Engineer: What surface does this minibinder cover on its target, a PPOX class F420-dependent oxidoreductase from Actinomycetota?

Target sequence: MPPTFADIAKSRYVLLTTFTKDGRPKPTPIWAAPDRDRLLVITEEKSWKVKRIRNNPQIMLAACDVRGRPKSDPVEATAAILDKSHTAAVYDAIGKRYGILGRVFNWFSKLRGGMENNVGLELRPAR

Starting binder: NEDEEDKKQKKNKEEFYLLVSRLTKRLAPILEKRLGMSAEAATRIADQVLELAMMIYIFLYYQ

This is the structural model for those sequences.
């Protein structure tokens, strides 16, 4: 049976696949924190994945290991770039999901440029 | 171009994983011998170090 979005949300690492303008897949392993019926991600605003999502919000999600090797078939989803006013809440969700490691990661990310250079992503089921 | 950069990033991520994995495999016996940790606890710490290193690396350098 194919996995659901909820199945993917239980995985410690998620393989986020964004697509180029000409449809080529670009997979990236990420930490994703569950929040109700969505997943929250912190990433750099100027990254290629954000540029791809701005152009095409359609994505694929799979469970993966820390290297990004898939553990499941992919599922369709959508991504949205959150307004920067939501960045703090996204950091809080990462800290809740990943404990001390998430809090150290958040501290590092905030030192590097935090609210100014980083942005939250919201991942939702395709429908 | 984007494809060349992506190919380089994947190669670099894999090389970084192999390096950190080798180093953290050496960490567990040091934790056992020098700090008196159980093998289970030492392995758990080494895995956490690997995880954090990978997630920071990916955040910094992997698209």
């Amino acid at each position: 049976m194919p996995p659901t979005f909820a199945d993917i949300a239980k995985s410690r690492y998620v393989l986020l696949t964004t697509f180029t303008k000409d449809g080529r897949p670009k997979p990236t392993p990420i930490w994703a924190a569950p929040d109700r019926d969505r997943l929250l991600v912190i990433t750099e605003e100027k990254s290629w994945k954000v540029k791809r999502i701005r152009n095409n919000p359609q994505i694929m999600l799979a469970a993966c290991d820390v290297r990004g090797r898939p553990k499941s078939d992919p599922v369709e989803a959508t991504a949205a770039i959150l307004d920067k006013s939501h960045t703090a809440a996204v950091y809080d969700a990462i800290g809740k999901r990943y404990g001390i490691l998430g809090r150290v990661f958040n501290w590092f990310s905030k030192l590097r440029g935090g609210m100014e250079n980083n942005v939250g992503l919201e991942l939702r089921p395709a429908r | 171009n984007e494809d060349e950069e992506d190919k380089k990033q994947k190669k670099n991520k894999e090389e970084f994983y192999l390096l950190v994995s080798r180093l953290t495999k050496r960490l567990a016996p040091i934790l056992e011998k020098r700090l008196g940790m159980s093998a289970e606890a030492a392995t758990r710490i080494a895995d956490q170090v690997l995880e954090l290193a990978m997630m920071i690396y990916i955040f910094l350098y992997y698209q």

Analyst: It covers several strands, a hydrophobic helix face and a basic rim. The binder's second helix lies across target Tyr13, Trp31, Phe105 and Phe108, while its first offers acidic side chains to target Arg24, Lys26, Arg52 and Arg67. All structures and outcomes here are computed, not measured, with each edit's effect inferred from a model's assessment of the interface.

Engineer: The first step changes binder methionine 55 to leucine and isoleucine 58 to valine. What happens?

Analyst: Binder Met55 rests against target Tyr13, Ile30 and Trp31, and Ile58 against target Pro29. Predicted affinity falls sharply, so both edits are dropped. The leucine keeps only Trp31 and the valine has no stable partner, suggesting that the shorter side chains leave this surface underfilled.

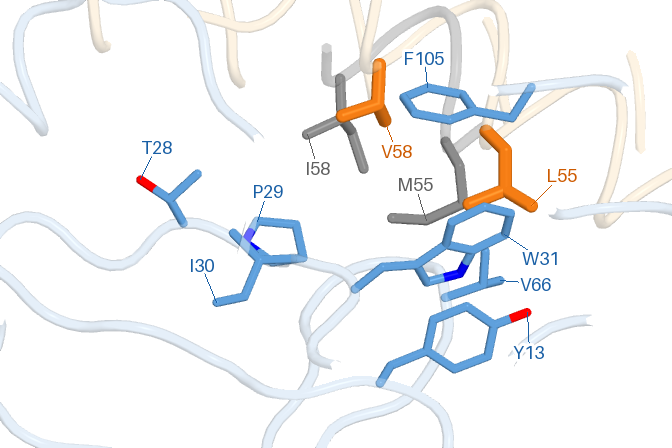
Methionine 55 to leucine and isoleucine 58 to valine near target Tyr13, Pro29 and Trp31, with old side chains gray, new ones orange and target residues blue. Only one of the repeated predictions is pictured each time, with dashes for its possible hydrogen bonds; the discussion ignores those that don't recur across predictions.

Engineer: What about lysine 13 to phenylalanine, methionine 55 to glutamine and leucine 60 to glutamine?

Analyst: The lysine hydrogen-bonds to target Arg67's backbone, the methionine covers the Trp31 patch, and the leucine touches target Phe108 and Arg112. This variant is expected to be a weaker binder and is set aside. The pose shifts: binder Phe13 meets Arg67, Gln55 hydrogen-bonds to target Arg12 and Tyr13, and binder Gln60 only grazes Arg112. Lost hydrophobic contact may be responsible.

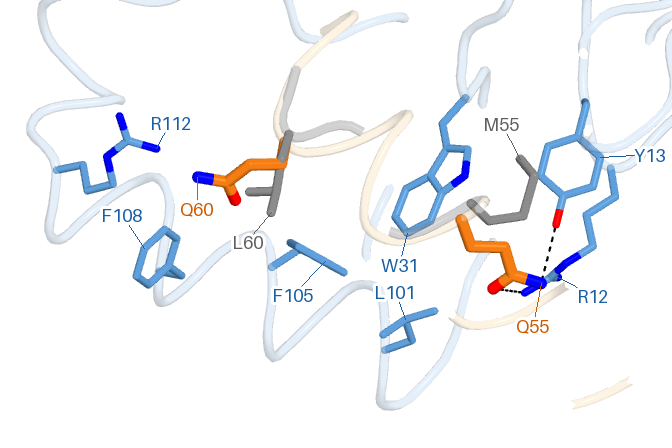
Methionine 55 to glutamine and leucine 60 to glutamine near target Tyr13 and Arg112, with the old binder overlaid on the new pose.

Engineer: And leucine 60 to glutamine with glutamine 63 to asparagine?

Analyst: The leucine lies against target Phe108 and Arg112, the glutamine against target Trp48. Predicted affinity is essentially unchanged, and the starting sequence remains the working design. Binder Gln60 hydrogen-bonds to Arg112, and Asn63 to target Glu44 and the Trp48 backbone, perhaps offsetting the lost packing.

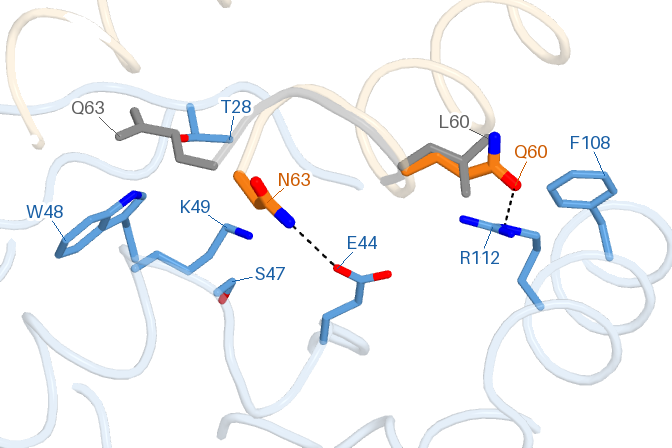
Leucine 60 to glutamine and glutamine 63 to asparagine beside target Glu44, Trp48 and Arg112.

Engineer: What does tyrosine 62 to valine do?

Analyst: This tyrosine, in the binder's tail, sits on target Thr28 and Pro29. Predicted affinity rises greatly, and the edit is kept. The valine retains Thr28, and backbone hydrogen bonds form from the tail to target Trp48 and Lys49. Binder Lys10 also reaches target Pro27's backbone. The smaller side chain probably lets the tail settle closer.

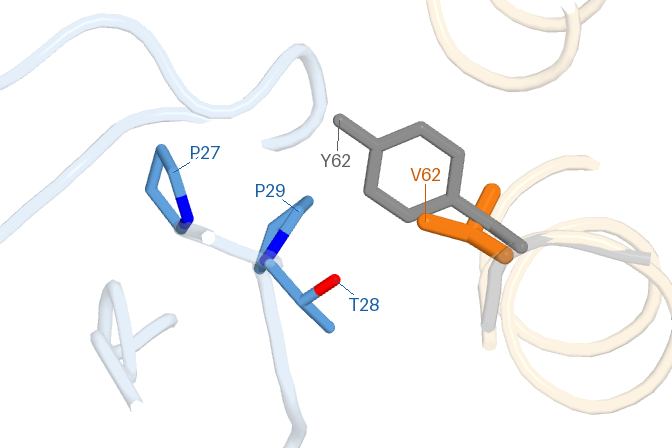
Tyrosine 62 to valine beside target Pro27, Thr28 and Pro29.

Engineer: How about glutamate 5 to valine and phenylalanine 59 to tyrosine?

Analyst: The glutamate hydrogen-bonds to target Trp48, and the phenylalanine nestles among target Thr43, Glu44, Phe105, Ser109 and Asn118. The modelled interface deteriorates, so neither edit stays. The valine touches Trp48 and the tyrosine hydrogen-bonds to Ser109 and Asn118, but binder Val62 loses its bond to target Lys49. Accommodating the hydroxyl may displace the tail.

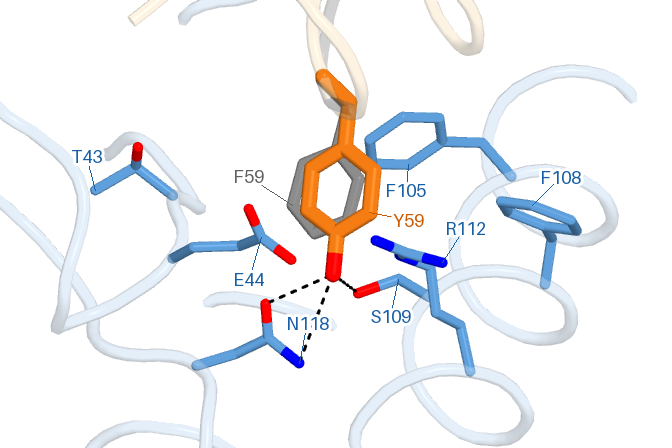
Phenylalanine 59 to tyrosine among target Phe105, Ser109 and Asn118.

Engineer: Suppose the step is phenylalanine 59 to threonine with leucine 60 to phenylalanine?

Analyst: The original ring fills that same pocket, with the leucine alongside on target Phe108 and Arg112. The pair is expected to reduce affinity and is discarded. Binder Thr59 reaches only target Phe105, while the new ring spreads from target Glu44 to Arg112. It apparently cannot make up for the vacated pocket and lost tail hydrogen bonds.

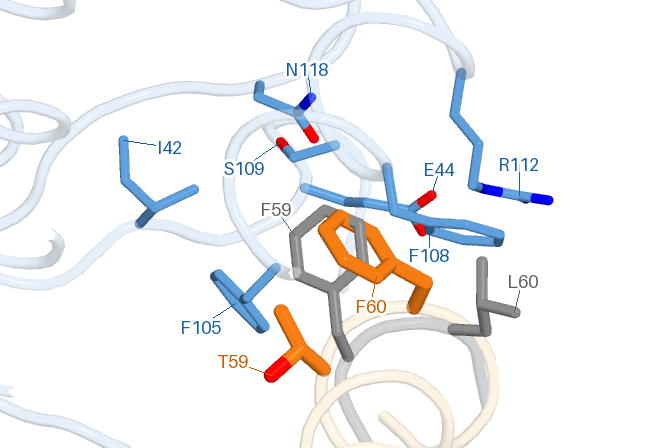
Phenylalanine 59 to threonine and leucine 60 to phenylalanine near target Phe105, Phe108 and Arg112.

Engineer: What of glutamate 2 to tyrosine, lysine 13 to tryptophan and glutamine 63 to asparagine?

Analyst: On the target, the glutamate touches Trp48 and pairs with Arg52, the lysine bonds to Arg67's backbone, and the glutamine now bonds to Glu44, Trp48 and Lys49. Predicted affinity decreases, and the working design stands. The tyrosine moves to target Arg24, the tryptophan adds target Pro29, and the asparagine trades Glu44 and Lys49 for Arg52. Lost polar contacts may outweigh the added packing, though no edit is isolated.

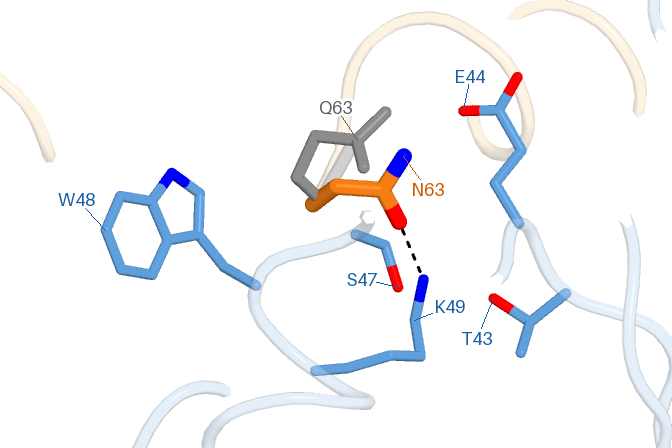
Glutamine 63 to asparagine near target Glu44, Ser47, Trp48 and Lys49.

Engineer: And isoleucine 56 to threonine?

Analyst: The isoleucine, in the binder's second helix, leans on target Phe108. Predicted affinity holds about level, and the edit is not adopted. Threonine touches the same ring, so its similarly branched shape seems sufficient.

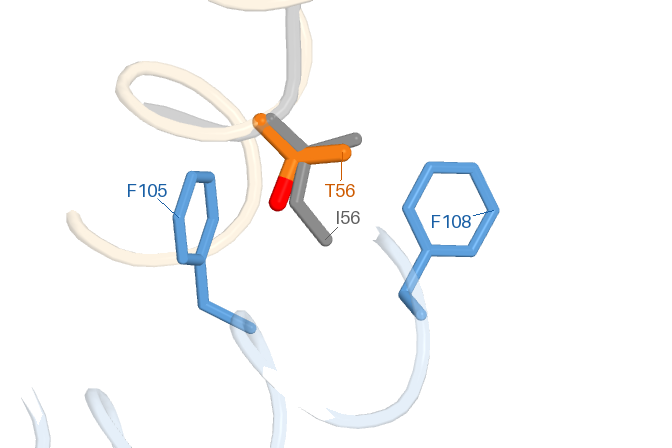
Isoleucine 56 to threonine beside target Phe105 and Phe108.

Engineer: What follows from leucine 52 to tryptophan and methionine 55 to valine?

Analyst: The leucine contacts target Leu101, Val104 and Phe105, and the methionine target Tyr13, Ile30 and Trp31. The result is expected to be a much weaker binder and is dropped. The tryptophan gains target Ile100 but loses Phe105, and the valine exchanges Ile30 for Leu101. Both remain hydrophobic, so shape is the likely problem.

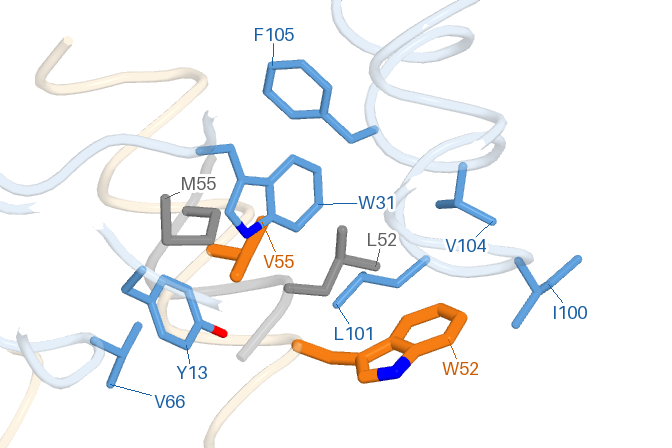
Leucine 52 to tryptophan and methionine 55 to valine near target Trp31, Leu101 and Val104.

Engineer: How do aspartate 3 to tryptophan and isoleucine 56 to tyrosine fare?

Analyst: The aspartate forms salt bridges with target Arg24 and Lys26, and the isoleucine meets target Phe108. The modelled interface deteriorates badly, so both edits are rejected. The tyrosine adds target Phe105, but the tryptophan finds no lasting contact, and binder Glu2 leaves target Trp48 and Arg52 for Arg24. Removing the charge may unsettle the first helix.

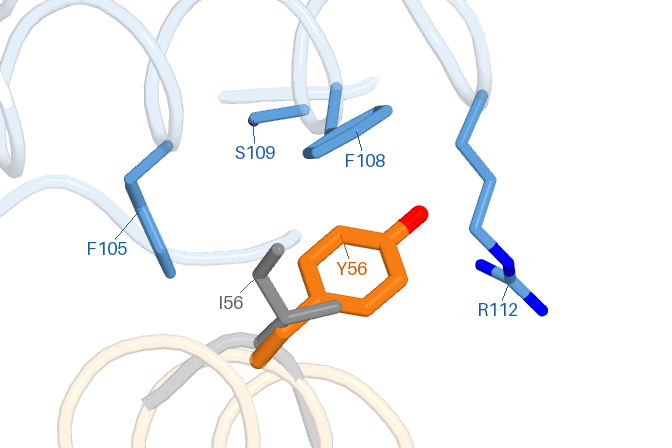
Isoleucine 56 to tyrosine beside target Phe105 and Phe108.

Engineer: What about glutamate 5 to isoleucine with leucine 60 to phenylalanine?

Analyst: The glutamate bonds to target Trp48, and the leucine touches target Phe108 and Arg112. Predicted affinity increases, and both edits join the working design. The isoleucine lies against Trp48, the phenylalanine adds target Ser109, and binder Met55 and Ile56 now reach target Phe105. Broader nonpolar packing plausibly helps, although neither edit can be credited alone.

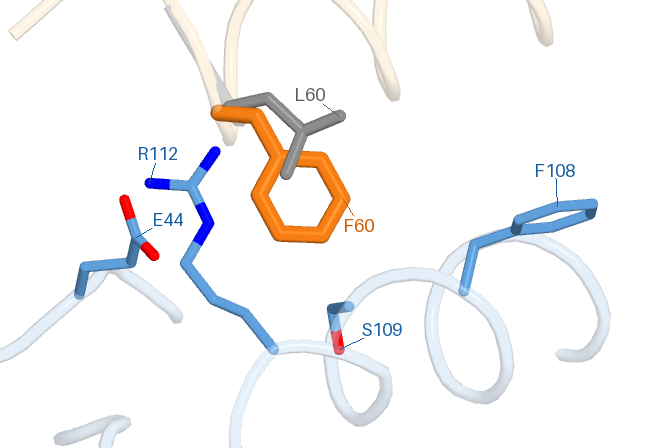
Leucine 60 to phenylalanine near target Phe108, Ser109 and Arg112.

Engineer: Then isoleucine 5 to phenylalanine and glutamate 51 to phenylalanine?

Analyst: The isoleucine covers target Trp48. The glutamate, in the second helix, forms a salt bridge with target Arg12 and hydrogen bonds with target Tyr13 and Trp31. Predicted affinity falls steeply, and neither edit is kept. Binder Phe5 still meets Trp48, and Phe51 adds target Val66 and Tyr98. Its ring cannot reproduce the carboxylate's bonds, which is probably the main cost.

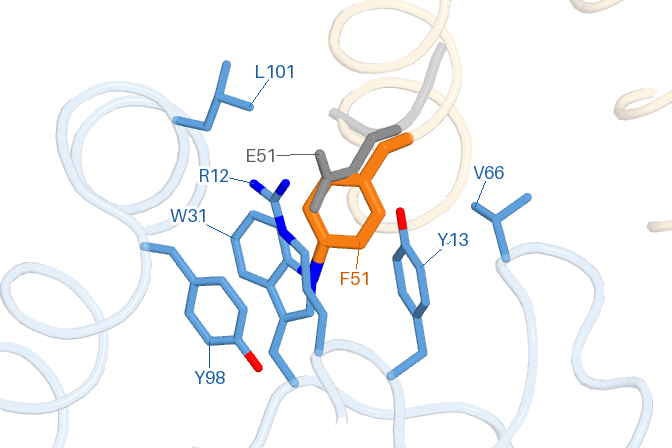
Glutamate 51 to phenylalanine among target Arg12, Tyr13 and Trp31.

Engineer: What does aspartate 3 to tryptophan do by itself?

Analyst: The aspartate still pairs with target Arg24 and Lys26. The edit is expected to reduce affinity and is left out. Tryptophan again has no settled partner, and binder Glu2 and Ile5 lose their packing against target Trp48. This supports the idea that the acid anchors the first helix.

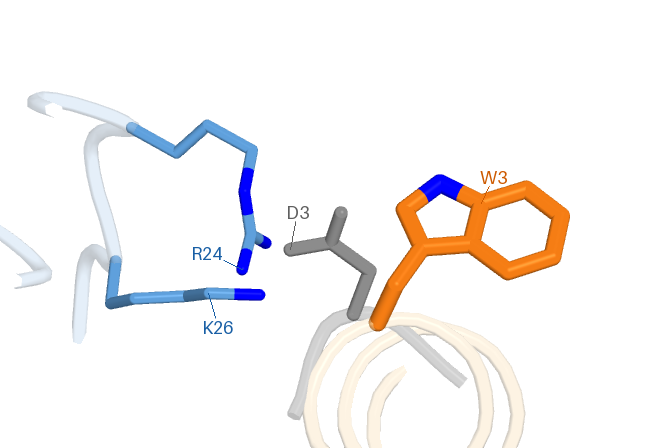
Aspartate 3 to tryptophan near target Arg24 and Lys26.

Engineer: And glutamate 51 to aspartate with phenylalanine 59 to glutamate?

Analyst: Binder Glu51 bonds to target Arg12, Tyr13 and Trp31, while Phe59 fills its pocket, now including target Ile42. Predicted affinity decreases greatly, so the working design stays. The aspartate keeps its hydrogen bond only to Tyr13, and the new glutamate touches just target Thr43 and Phe105. The shorter acid probably lacks reach, and a charge likely suits the ring's pocket poorly.

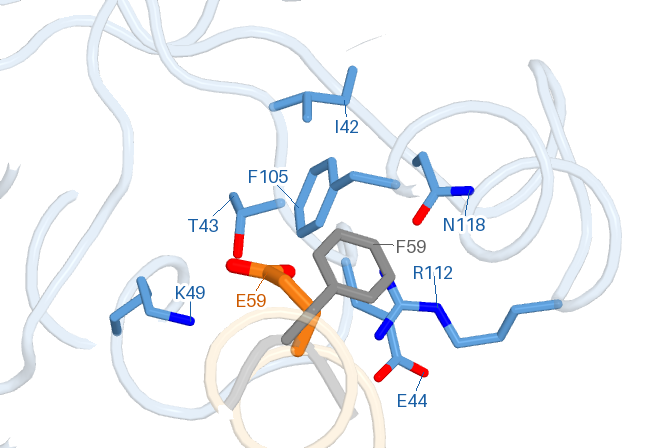
Phenylalanine 59 to glutamate among target Ile42, Thr43 and Phe105.

Engineer: What comes of aspartate 6 to tyrosine, lysine 10 to methionine and aspartate 47 to glycine?

Analyst: Binder Asp6 pairs with target Lys26, Lys10 bonds to target Pro27's backbone, and binder Asp47 has no consistent target contact. Together the edits are expected to enhance affinity, and all are carried forward. The tyrosine lies along Lys26 and Pro27 and takes over the backbone bond. The methionine merely brushes Pro27, and the glycine stays uninvolved. Tyrosine's combined packing and bonding may explain the gain, but its share is not isolated.

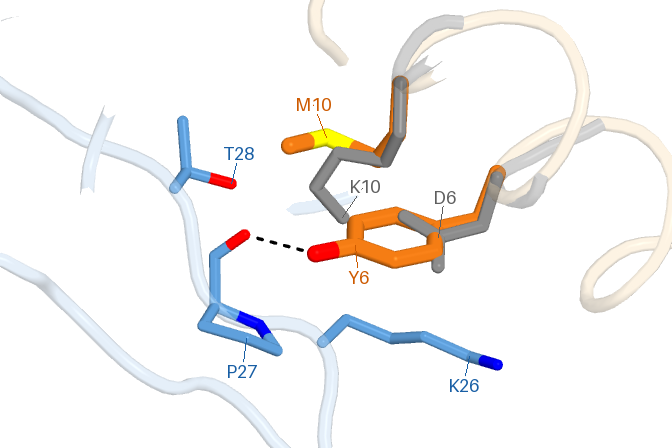
Aspartate 6 to tyrosine and lysine 10 to methionine beside target Lys26 and Pro27.

Engineer: How about tyrosine 17 to glutamate, glutamine 48 to isoleucine and isoleucine 58 to leucine?

Analyst: The old residues touch target Arg67, Leu101 and Pro29, respectively. The modelled interface deteriorates, and the edits are dropped. Each replacement keeps its partner, and binder Glu17 gains a salt bridge to Arg67 as binder Glu14 loses its own. Binder Glu51 also loses its bond to target Trp31, so disturbed neighbours may account for the result.

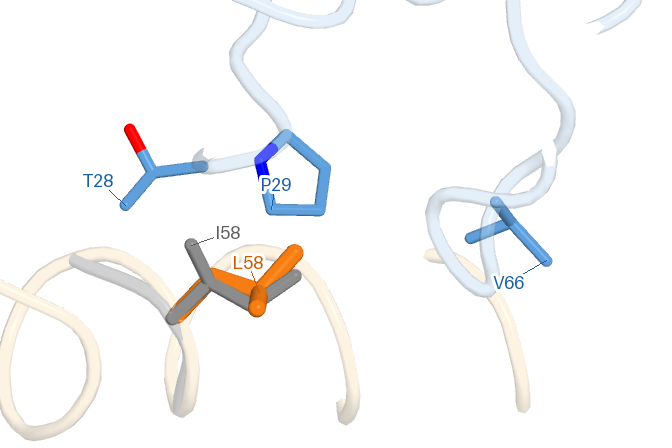
Isoleucine 58 to leucine near target Thr28, Pro29 and Val66.

Engineer: Which design comes out best overall?

Analyst: The one carrying Ile5, Tyr6, Met10, Gly47, Phe60 and Val62. It is expected to be a much stronger binder than the start, and its interface is predicted with confidence.

Final binder: NEDEIYKKQMKNKEEFYLLVSRLTKRLAPILEKRLGMSAEAATRIAGQVLELAMMIYIFFYVQ

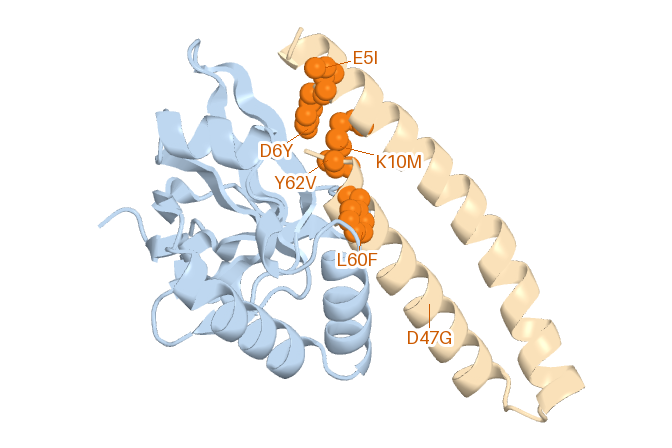
The final complex, with the target pale blue, the binder pale orange and side chains that differ from the start as orange spheres.

Engineer: So what does this target want from a binder?

Analyst: The predictions favor a hydrophobic second helix with a well-placed acid. Binder Glu51 reaches target Arg12, Tyr13 and Trp31, flexible Met55 spans the neighbouring surface, and Phe59 fills the pocket by target Phe105. Every variant replacing one of these has lower predicted affinity, though each carries other edits too. Binder position 56 tolerates threonine, and position 60 appears adaptable.

At the edges, the predictions favor an acid at binder position 3 and a compact valine at 62, where the tail's backbone meets target Trp48 and Lys49. Single edits support both choices. Binder Ile5, Tyr6 and Phe60 are favored within their combinations. The changes to avoid are shortening the central side chains, making 55 or 59 polar, and exchanging the acids at 3 or 51 for aromatic bulk.